A helical surface that mixes exposed hydrophobic side chains with closely spaced acids and bases poses a chemical problem: a binder must cover the greasy patches without leaving charges buried and unpaired. The surface here belonged to the THUMP domain of ribosomal RNA large subunit methyltransferase K/L from Psychromonas ingrahamii, and the binder was an antibody Fv. Every structure and binding effect described here was computed, not measured.

Target sequence: QGYKVCLWSRFASRVLLKLSEFKVLDSMDLYLGCSNIPWETHFDVDKTFSIDFSGTNDEIRNTQFGALKIKDAIVDRFRKHFDERPNVQKRDADIRFNGRLWKDKATIYLDL

Starting design: VH: QVQLVQSGAEVKKPGASVKVSCKASGYTFTSVAINWMRQAPGQGLEWMGWIMPKKDKPTYADKFQGRVTFTLDTSISTAYMELSRLRSDDTAVYYCARGSDNILVLAYWGQGTLVTVSS VL: DVVMTQSPLSLPVTLGQPASISCRSSQSLSKGTSFDNLHWYLQKPGQSPQLLIYLVSNRASGVPDRFSGSGSGTDFTLKISRVEAEDVGVYYCMQDFQPPPTFGQGTKLEIK

This is the structural model for those sequences.
């Protein structure tokens, strides 16, 4: 058990699957761009998720605000599809996503 | 392009049932719910419920619970709404609609089906 | 159910003049720092409703920029900067924040 777990941990490098990329000037752009992602095809509503967000621009000035907009898009999509929402979990979430904002482009990844 | 085409007008007597069809094209039918609304003459719009094709799981507005049934035939990309025990105040135009790709706001509507319930 | 109240219910307007329609919800449509789920539709004579504005202020595809929306919380406004003949019809506000989705009573816009 220990050797298998340790070896698996050494191979648990960050593998990121690109889900989408789109132009983002302000927070509405980030929300709407993320709203186009079919989140429900990636995880079930009973799972927990987390968002890591990096980057800023003139309108999205801190990474916590960026992460919040992505979370809003996920939650709102689940509520409209299923009348329920998944829970955010900072540590050991079932599904982890990454958002990166560089200049005027956001890229959203699933952290495999 | 996304299209929703509904069946033609119906005239019914009180106590009967009516079944309205909504044929979808221009998108993957199982990817988004079909909503049903109605509009009585000279009145506003009223949401009746929705059905998610992939889940085949209907949700009915409380007012219609027990009288309305939503069904699907995914092989022909068609949704159906059946309203039973019709009353004269069920006279209305019935619409199907689906949400937009991003936020599921009701952006695509069928042409409407007039159902007249009269003695 | 959230009650949506429009005013005026009848709006005769001179061609080329501005028009303004008010919509009030019985409950706040705010989602904290997110965007209010308030939308506007136009139903032209003999036609199905068509989406004009979503999330308070975003024009749907193909909608002219003479249409604009504003507001927050419980008070929302649709404005037409210069009314044209093709703008005749009934305007509805609609919320899909709190199930069930509900519509205002409508505002009939006519050219006088």
């Amino acid at each position: 058990q220990g050797y298998k777990v340790c070896l698996w941990s050494r191979f648990a490098s960050r593998v990121l699957l690109k889900l989408s990329e789109f132009k983002v000037l302000d927070s509405m752009d980030l929300y709407l761009g993320c709203s186009n992602i079919p989140w429900e095809t990636h995880f079930d509503v009973d799972k927990t998720f987390s968002i890591d967000f990096s980057g800023t621009n003139d309108e999205i000035r801190n990474t916590q605000f960026g992460a919040l907009k992505i979370k809003d898009a996920i939650v709102d999509r689940f509520r409209k599809h299923f009348d329920e929402r998944p829970n955010v979990q900072k540590r050991d979430a079932d599904i982890r996503f990454n958002g990166r904002l560089w200049k005027d482009k956001a890229t959203i990844y699933l952290d495999l | 392009q996304v299209q929703l085409v509904q069946s033609g007008a119906e005239v019914k007597k009180p106590g009967a049932s009516v079944k309205v069809s909504c044929k979808a094209s221009g998108y993957t039918f199982t990817s988004v719910a079909i909503n049903w609304m109605r509009q009585a003459p000279g009145q506003g719009l009223e949401w009746m419920g929705w059905i998610m094709p992939k889940k085949d799981k209907p949700t009915y507005a409380d007012k219609f619970q027990g009288r309305v049934t939503f069904t699907l035939d995914t092989s022909i990309s068609t949704a159906y709404m059946e309203l039973s025990r019709l009353r004269s105040d069920d006279t209305a135009v019935y619409y199907c609609a689906r949400g937009s790709d991003n936020i599921l706001v009701l952006a695509y509507w069928g042409q409407g089906t007039l159902v007249t319930v009269s003695s | 159910d959230v009650v949506m109240t429009q005013s005026p219910l009848s709006l005769p307007v001179t061609l080329g003049q501005p028009a303004s329609i008010s919509c009030r919800s019985s409950q706040s449509l705010s989602k904290g720092t997110s965007f209010d789920n308030l939308h506007w539709y136009l139903q032209k004579p003999g036609q199905s409703p068509q989406l004009l504005i979503y999330l308070v202020s975003n024009r749907a595809s193909g909608v002219p920029d003479r249409f604009s929306g504003s507001g927050s919380g419980t008070d929302f406004t649709l404005k037409i900067s210069r009314v044209e003949a093709e703008d005749v019809g009934v305007y509805y506000c609609m919320q899909d924040f709190q199930p069930p989705p509900t519509f205002g009573q409508g505002t009939k816009l006519e050219i006088k």

Binder residues are marked HC (heavy chain) or LC (light chain) and numbered sequentially along each chain; unmarked residues are the target's. In the starting model, the light chain covered Met28, Tyr31 and Leu32, while the heavy chain lay against Lys80, His81 and Phe82.

Trial 1 combined HC N102D, LC F35H and LC N37K. HC Asn102 had rested against Ser35 and Asn36, LC Phe35 had covered Ser27, Met28 and Tyr31, and LC Asn37 had hydrogen-bonded to Lys80. Carrying these changes, the binder was predicted to bind less well than the start, which remained the running best. No reliable pose emerged. A polar histidine may have suited the hydrophobic patch poorly, but its effect was not isolated.

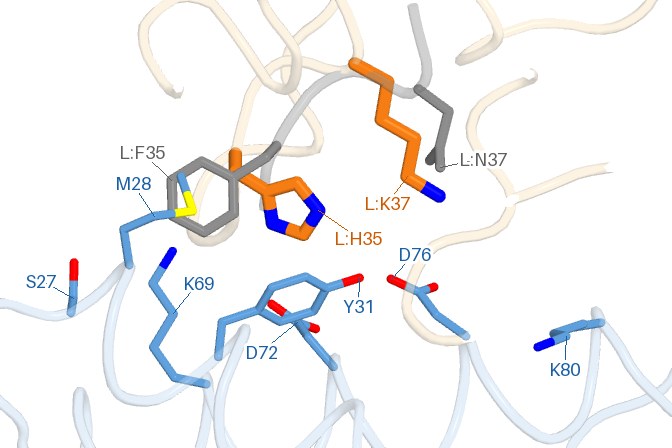
LC F35H and LC N37K near Met28, Tyr31, Asp76 and Lys80, with old side chains gray, new ones orange and target residues blue. Only one of the repeated predictions is pictured each time, with dashes for its possible hydrogen bonds; some don't hold up in repeat predictions, and the text doesn't count them.

Trial 2 combined HC A33L, LC N37K and LC N58R. HC Ala33 had lacked a steady target contact, LC Asn37 had bonded to Lys80, and LC Asn58 had touched Met28. This variant was predicted to bind far better and became the running best. HC Leu33 packed against Lys80 and His81, LC Lys37 formed a salt bridge with Asp76, and LC Arg58 paired with Asp29 while still touching Met28. Added packing and complementary charges plausibly helped, though no single change could be credited.

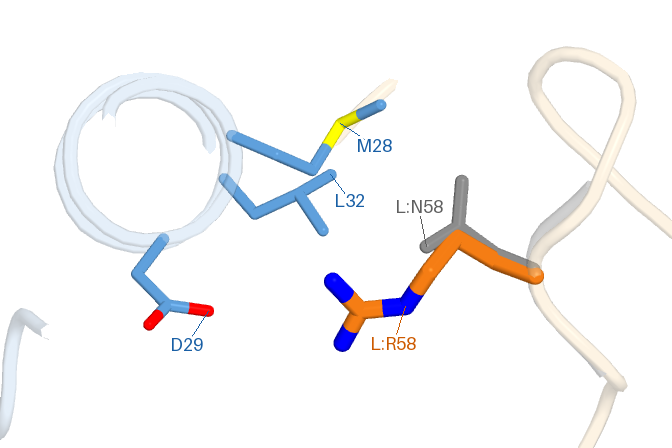
LC N58R beside Met28, Asp29 and Leu32.

Trial 3 made HC N102D alone, in CDR-H3, where the asparagine had touched Asn36. According to the model, this probably raised affinity, and it was kept. The aspartate lay against both Ser35 and Asn36, and CDR-L1 gained contacts with Leu68 and Asp72. A negative charge may have suited the neighborhood of Arg77, although no salt bridge appeared.

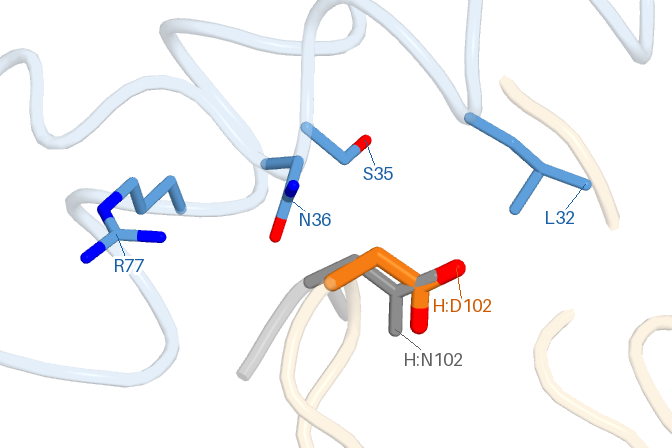
HC N102D near Ser35, Asn36 and Arg77.

Trial 4 introduced LC S34Y in CDR-L1, where the serine had touched Asp72 and hydrogen-bonded to Asp76. With tyrosine, predicted binding was greatly impaired relative to the running best, so serine stayed. The tyrosine preserved both interactions and also packed against Asp76, but neighboring LC Thr33 lost its contact with Leu68 and its bond to Asp72. The bulky ring may have crowded the loop.

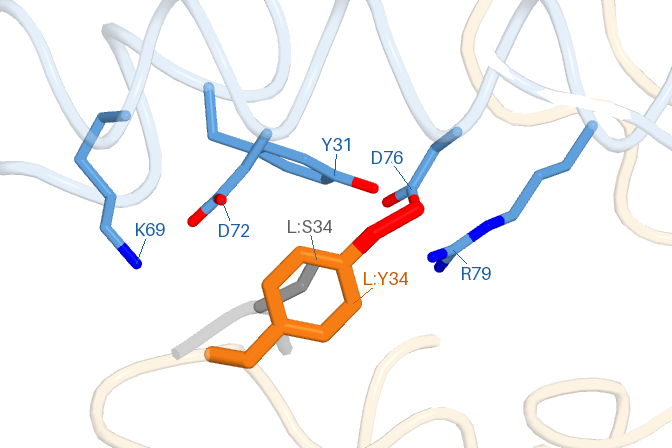
LC S34Y near Lys69, Asp72 and Asp76.

Trial 5 brought together LC T33I, LC K37V and LC F97Q. LC Thr33 had touched Leu68 and bonded to Lys69 and Asp72, LC Lys37 had paired with Asp76, and LC Phe97 had leaned on Arg79. The variant was dropped, with far worse predicted binding. The model could not place it confidently. Removing a hydroxyl and a positive charge opposite two aspartates was a plausible cost, but the three changes could not be separated.

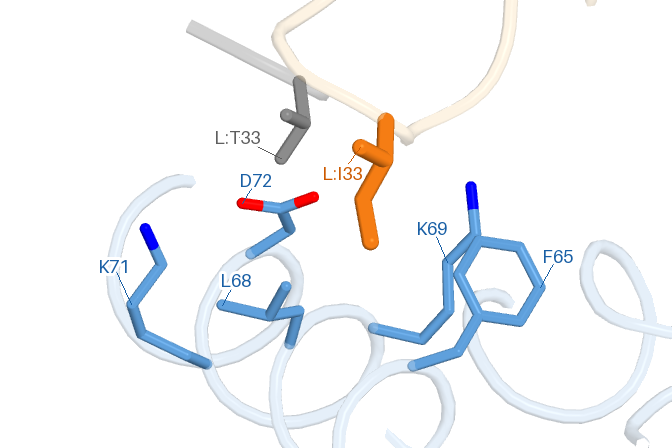
LC T33I near Leu68, Lys69 and Asp72.

Trial 6 tested LC P101Y, replacing a CDR-L3 proline that had made no lasting contact with the target. The model suggested a slight rise in affinity, and the change was carried forward. The tyrosine only grazed Lys80, but the pose shifted: HC Val32 met His81, HC Leu33 formed a backbone-to-backbone hydrogen bond with His81, and HC Trp50 bonded to Asp83. Contacts with Ser35, Leu68 and Asp72 were lost, so the small benefit may have reflected an indirect trade.

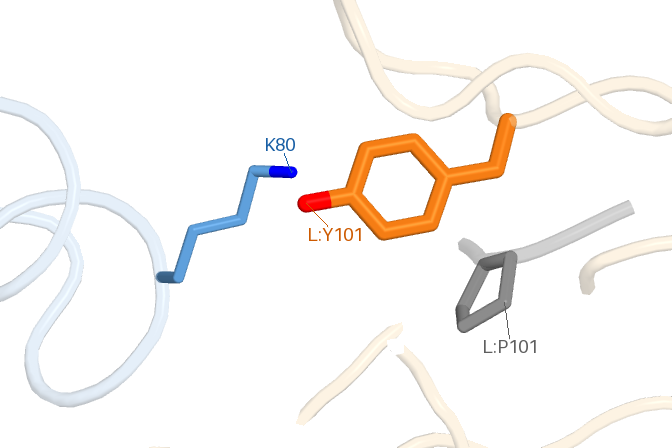
LC P101Y beside Lys80.

Trial 7 made HC W50Y in CDR-H2, where tryptophan had packed against Asp83 and hydrogen-bonded to it. Carrying tyrosine, the binder was essentially unchanged in predicted binding, and the running best kept tryptophan. Tyrosine reproduced both interactions, suggesting that either aromatic hydrogen-bond donor could serve.

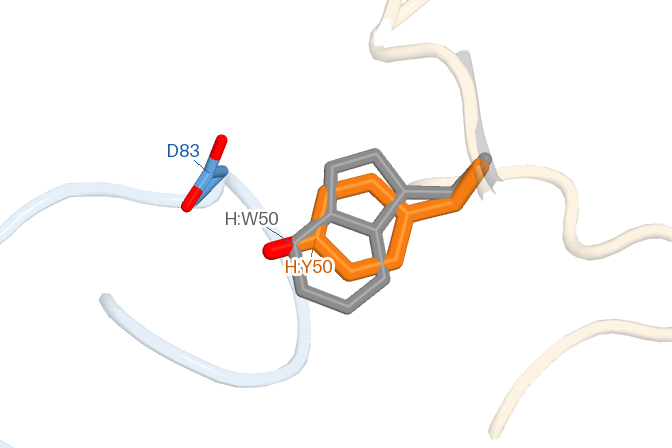
HC W50Y beside Asp83.

Trial 8 tested LC K37Y, replacing the CDR-L1 lysine that had paired with Asp76. This variant was predicted to bind slightly worse and was set aside. Tyrosine bonded to Tyr31 and lay against Lys80, while the heavy chain lost the His81 and Asp83 contacts gained in trial 6. The new interactions probably offset only part of those losses and of the missing salt bridge.

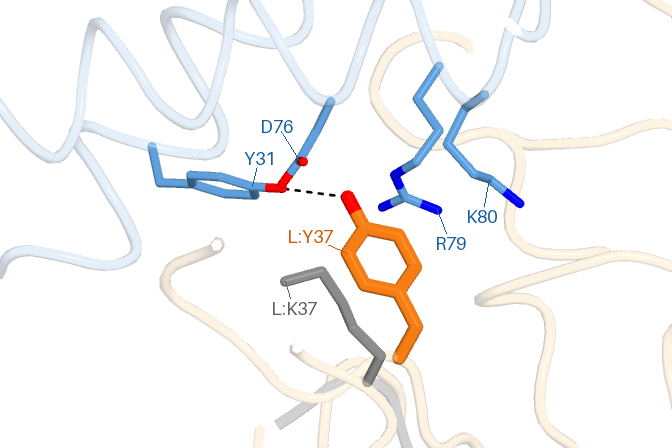
LC K37Y among Tyr31, Asp76, Arg79 and Lys80.

Trial 9 made LC F97L in CDR-L3, where phenylalanine by now only brushed Arg79. By the model's estimate, affinity hardly changed, and the change was not kept. LC Leu97 formed a backbone hydrogen bond with Arg79. With so little contact to lose, the ring was apparently dispensable.

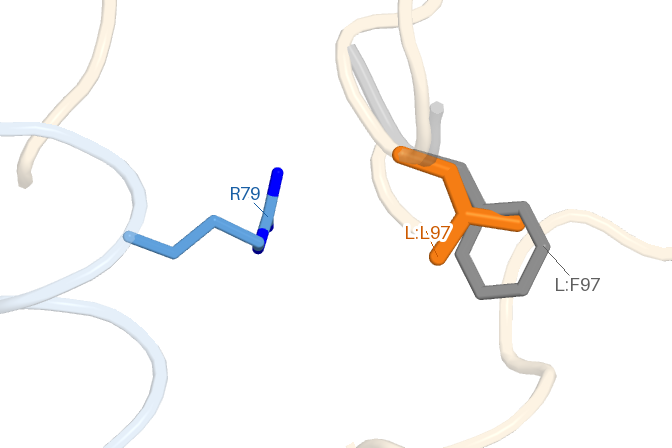
LC F97L beside Arg79.

Trial 10 introduced HC V32A in CDR-H1, where valine had packed against His81. With alanine, the binder fell far below the running best in predicted binding, so valine stayed. Alanine scarcely reached His81, and the bonds from HC Leu33 to His81 and HC Trp50 to Asp83 disappeared, as did HC Leu104's packing against Lys80. Valine's two extra methyl groups may have helped seat the surrounding loops.

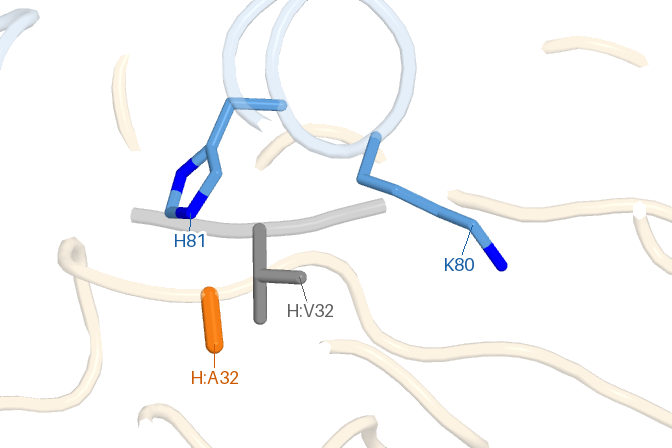
HC V32A near Lys80 and His81.

Trial 11 tested LC F97Y, again replacing the phenylalanine that brushed Arg79. The variant brought no clear predicted gain or loss, and phenylalanine remained. Like leucine, tyrosine made a backbone hydrogen bond with Arg79, suggesting that the choice among these side chains mattered little.

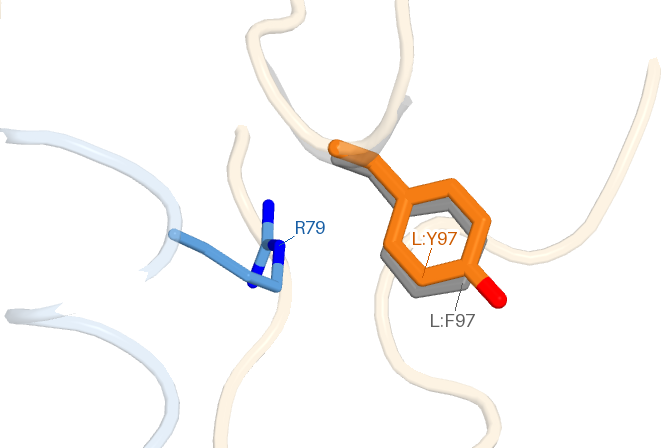
LC F97Y beside Arg79.

Trial 12 made HC G99V at a CDR-H3 glycine that had no consistent target contact. In the model, this probably boosted affinity, and the variant became the running best. Valine packed against Lys80, and HC Asp101 gained a hydrogen bond to His81, although HC Leu104 lost touch with that histidine. Lysine has a long hydrocarbon stem, and valine likely filled empty space alongside it.

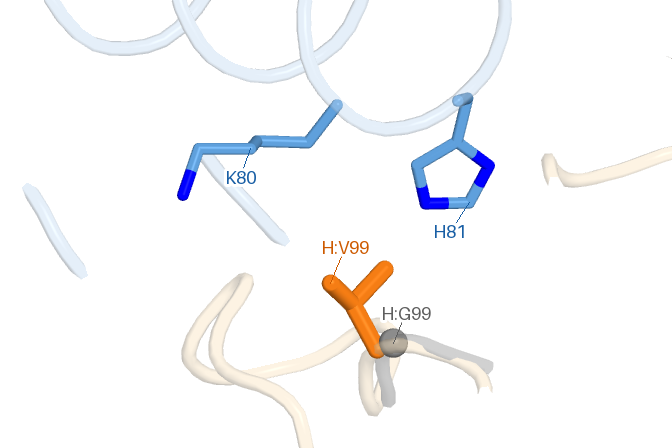
HC G99V near Lys80 and His81.

Trial 13 tested HC W50K, replacing the tryptophan that both touched and bonded to Asp83. Carrying lysine, the binder had poorer predicted binding than the running best, and the change was discarded. Lysine formed a salt bridge with Asp83 but did not reproduce the packing. Since tyrosine had been tolerated, a ring seemed more valuable here than a charge pair, which is costly to strip of water.

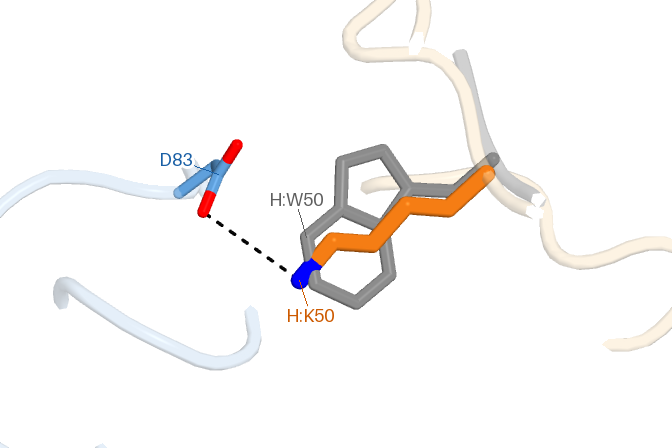
HC W50K beside Asp83.

Trial 14 introduced HC M52Y in CDR-H2, where methionine had rested on Phe82. The variant was dropped because it was expected to bind worse. Tyrosine still touched Phe82, but HC Leu33 and HC Val99 lost their packing against Lys80, and LC Lys37 came close to the like-charged Arg79. The larger, stiffer side chain may have nudged the interface out of register.

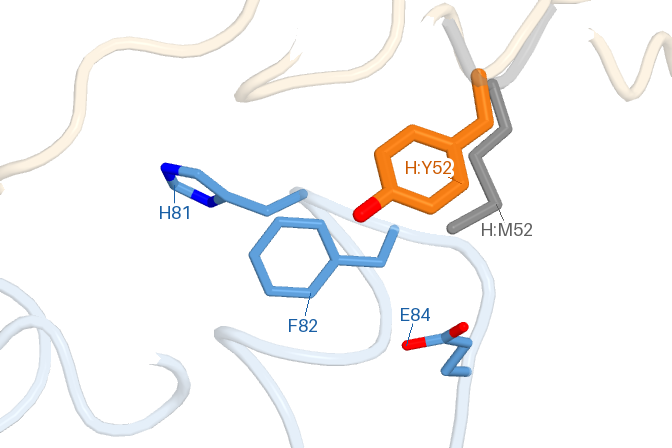
HC M52Y near His81, Phe82 and Glu84.

The best design overall came from trial 12 and carried HC A33L, HC G99V, HC N102D, LC N37K, LC N58R and LC P101Y. It was predicted to bind far better than the start, with a confidently modelled interface.

Final design: VH: QVQLVQSGAEVKKPGASVKVSCKASGYTFTSVLINWMRQAPGQGLEWMGWIMPKKDKPTYADKFQGRVTFTLDTSISTAYMELSRLRSDDTAVYYCARVSDDILVLAYWGQGTLVTVSS VL: DVVMTQSPLSLPVTLGQPASISCRSSQSLSKGTSFDKLHWYLQKPGQSPQLLIYLVSRRASGVPDRFSGSGSGTDFTLKISRVEAEDVGVYYCMQDFQPPYTFGQGTKLEIK

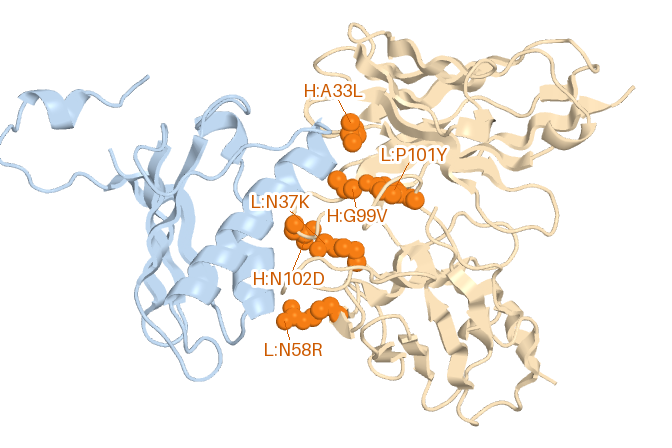
The whole final complex, with the target pale blue, the binder pale orange and side chains that differ from the start as orange spheres.

Taken together, the predictions favored branched hydrophobic side chains around Lys80 and His81, supplied by HC Val32, HC Leu33, HC Val99 and HC Leu104. They also favored an aromatic hydrogen-bond donor at HC position 50 facing Asp83, methionine at HC position 52 against Phe82, and aspartate at HC position 102 beside Asn36.

In the preferred light chain, LC Phe35, LC Tyr54 and LC Leu55 covered the patch formed by Met28, Tyr31 and Leu32. Complementary charges lay nearby: LC Lys37 with Asp76, LC Arg58 with Asp26 and Asp29, and LC Asp96 with Lys80. LC Tyr101 helped slightly, while LC position 97 accepted phenylalanine, leucine or tyrosine. The predictions argued most strongly against the single changes that shrank HC Val32 or put a large ring at LC position 34. They also disfavored lysine at HC position 50, tyrosine at HC position 52 and, mildly, tyrosine in place of LC Lys37.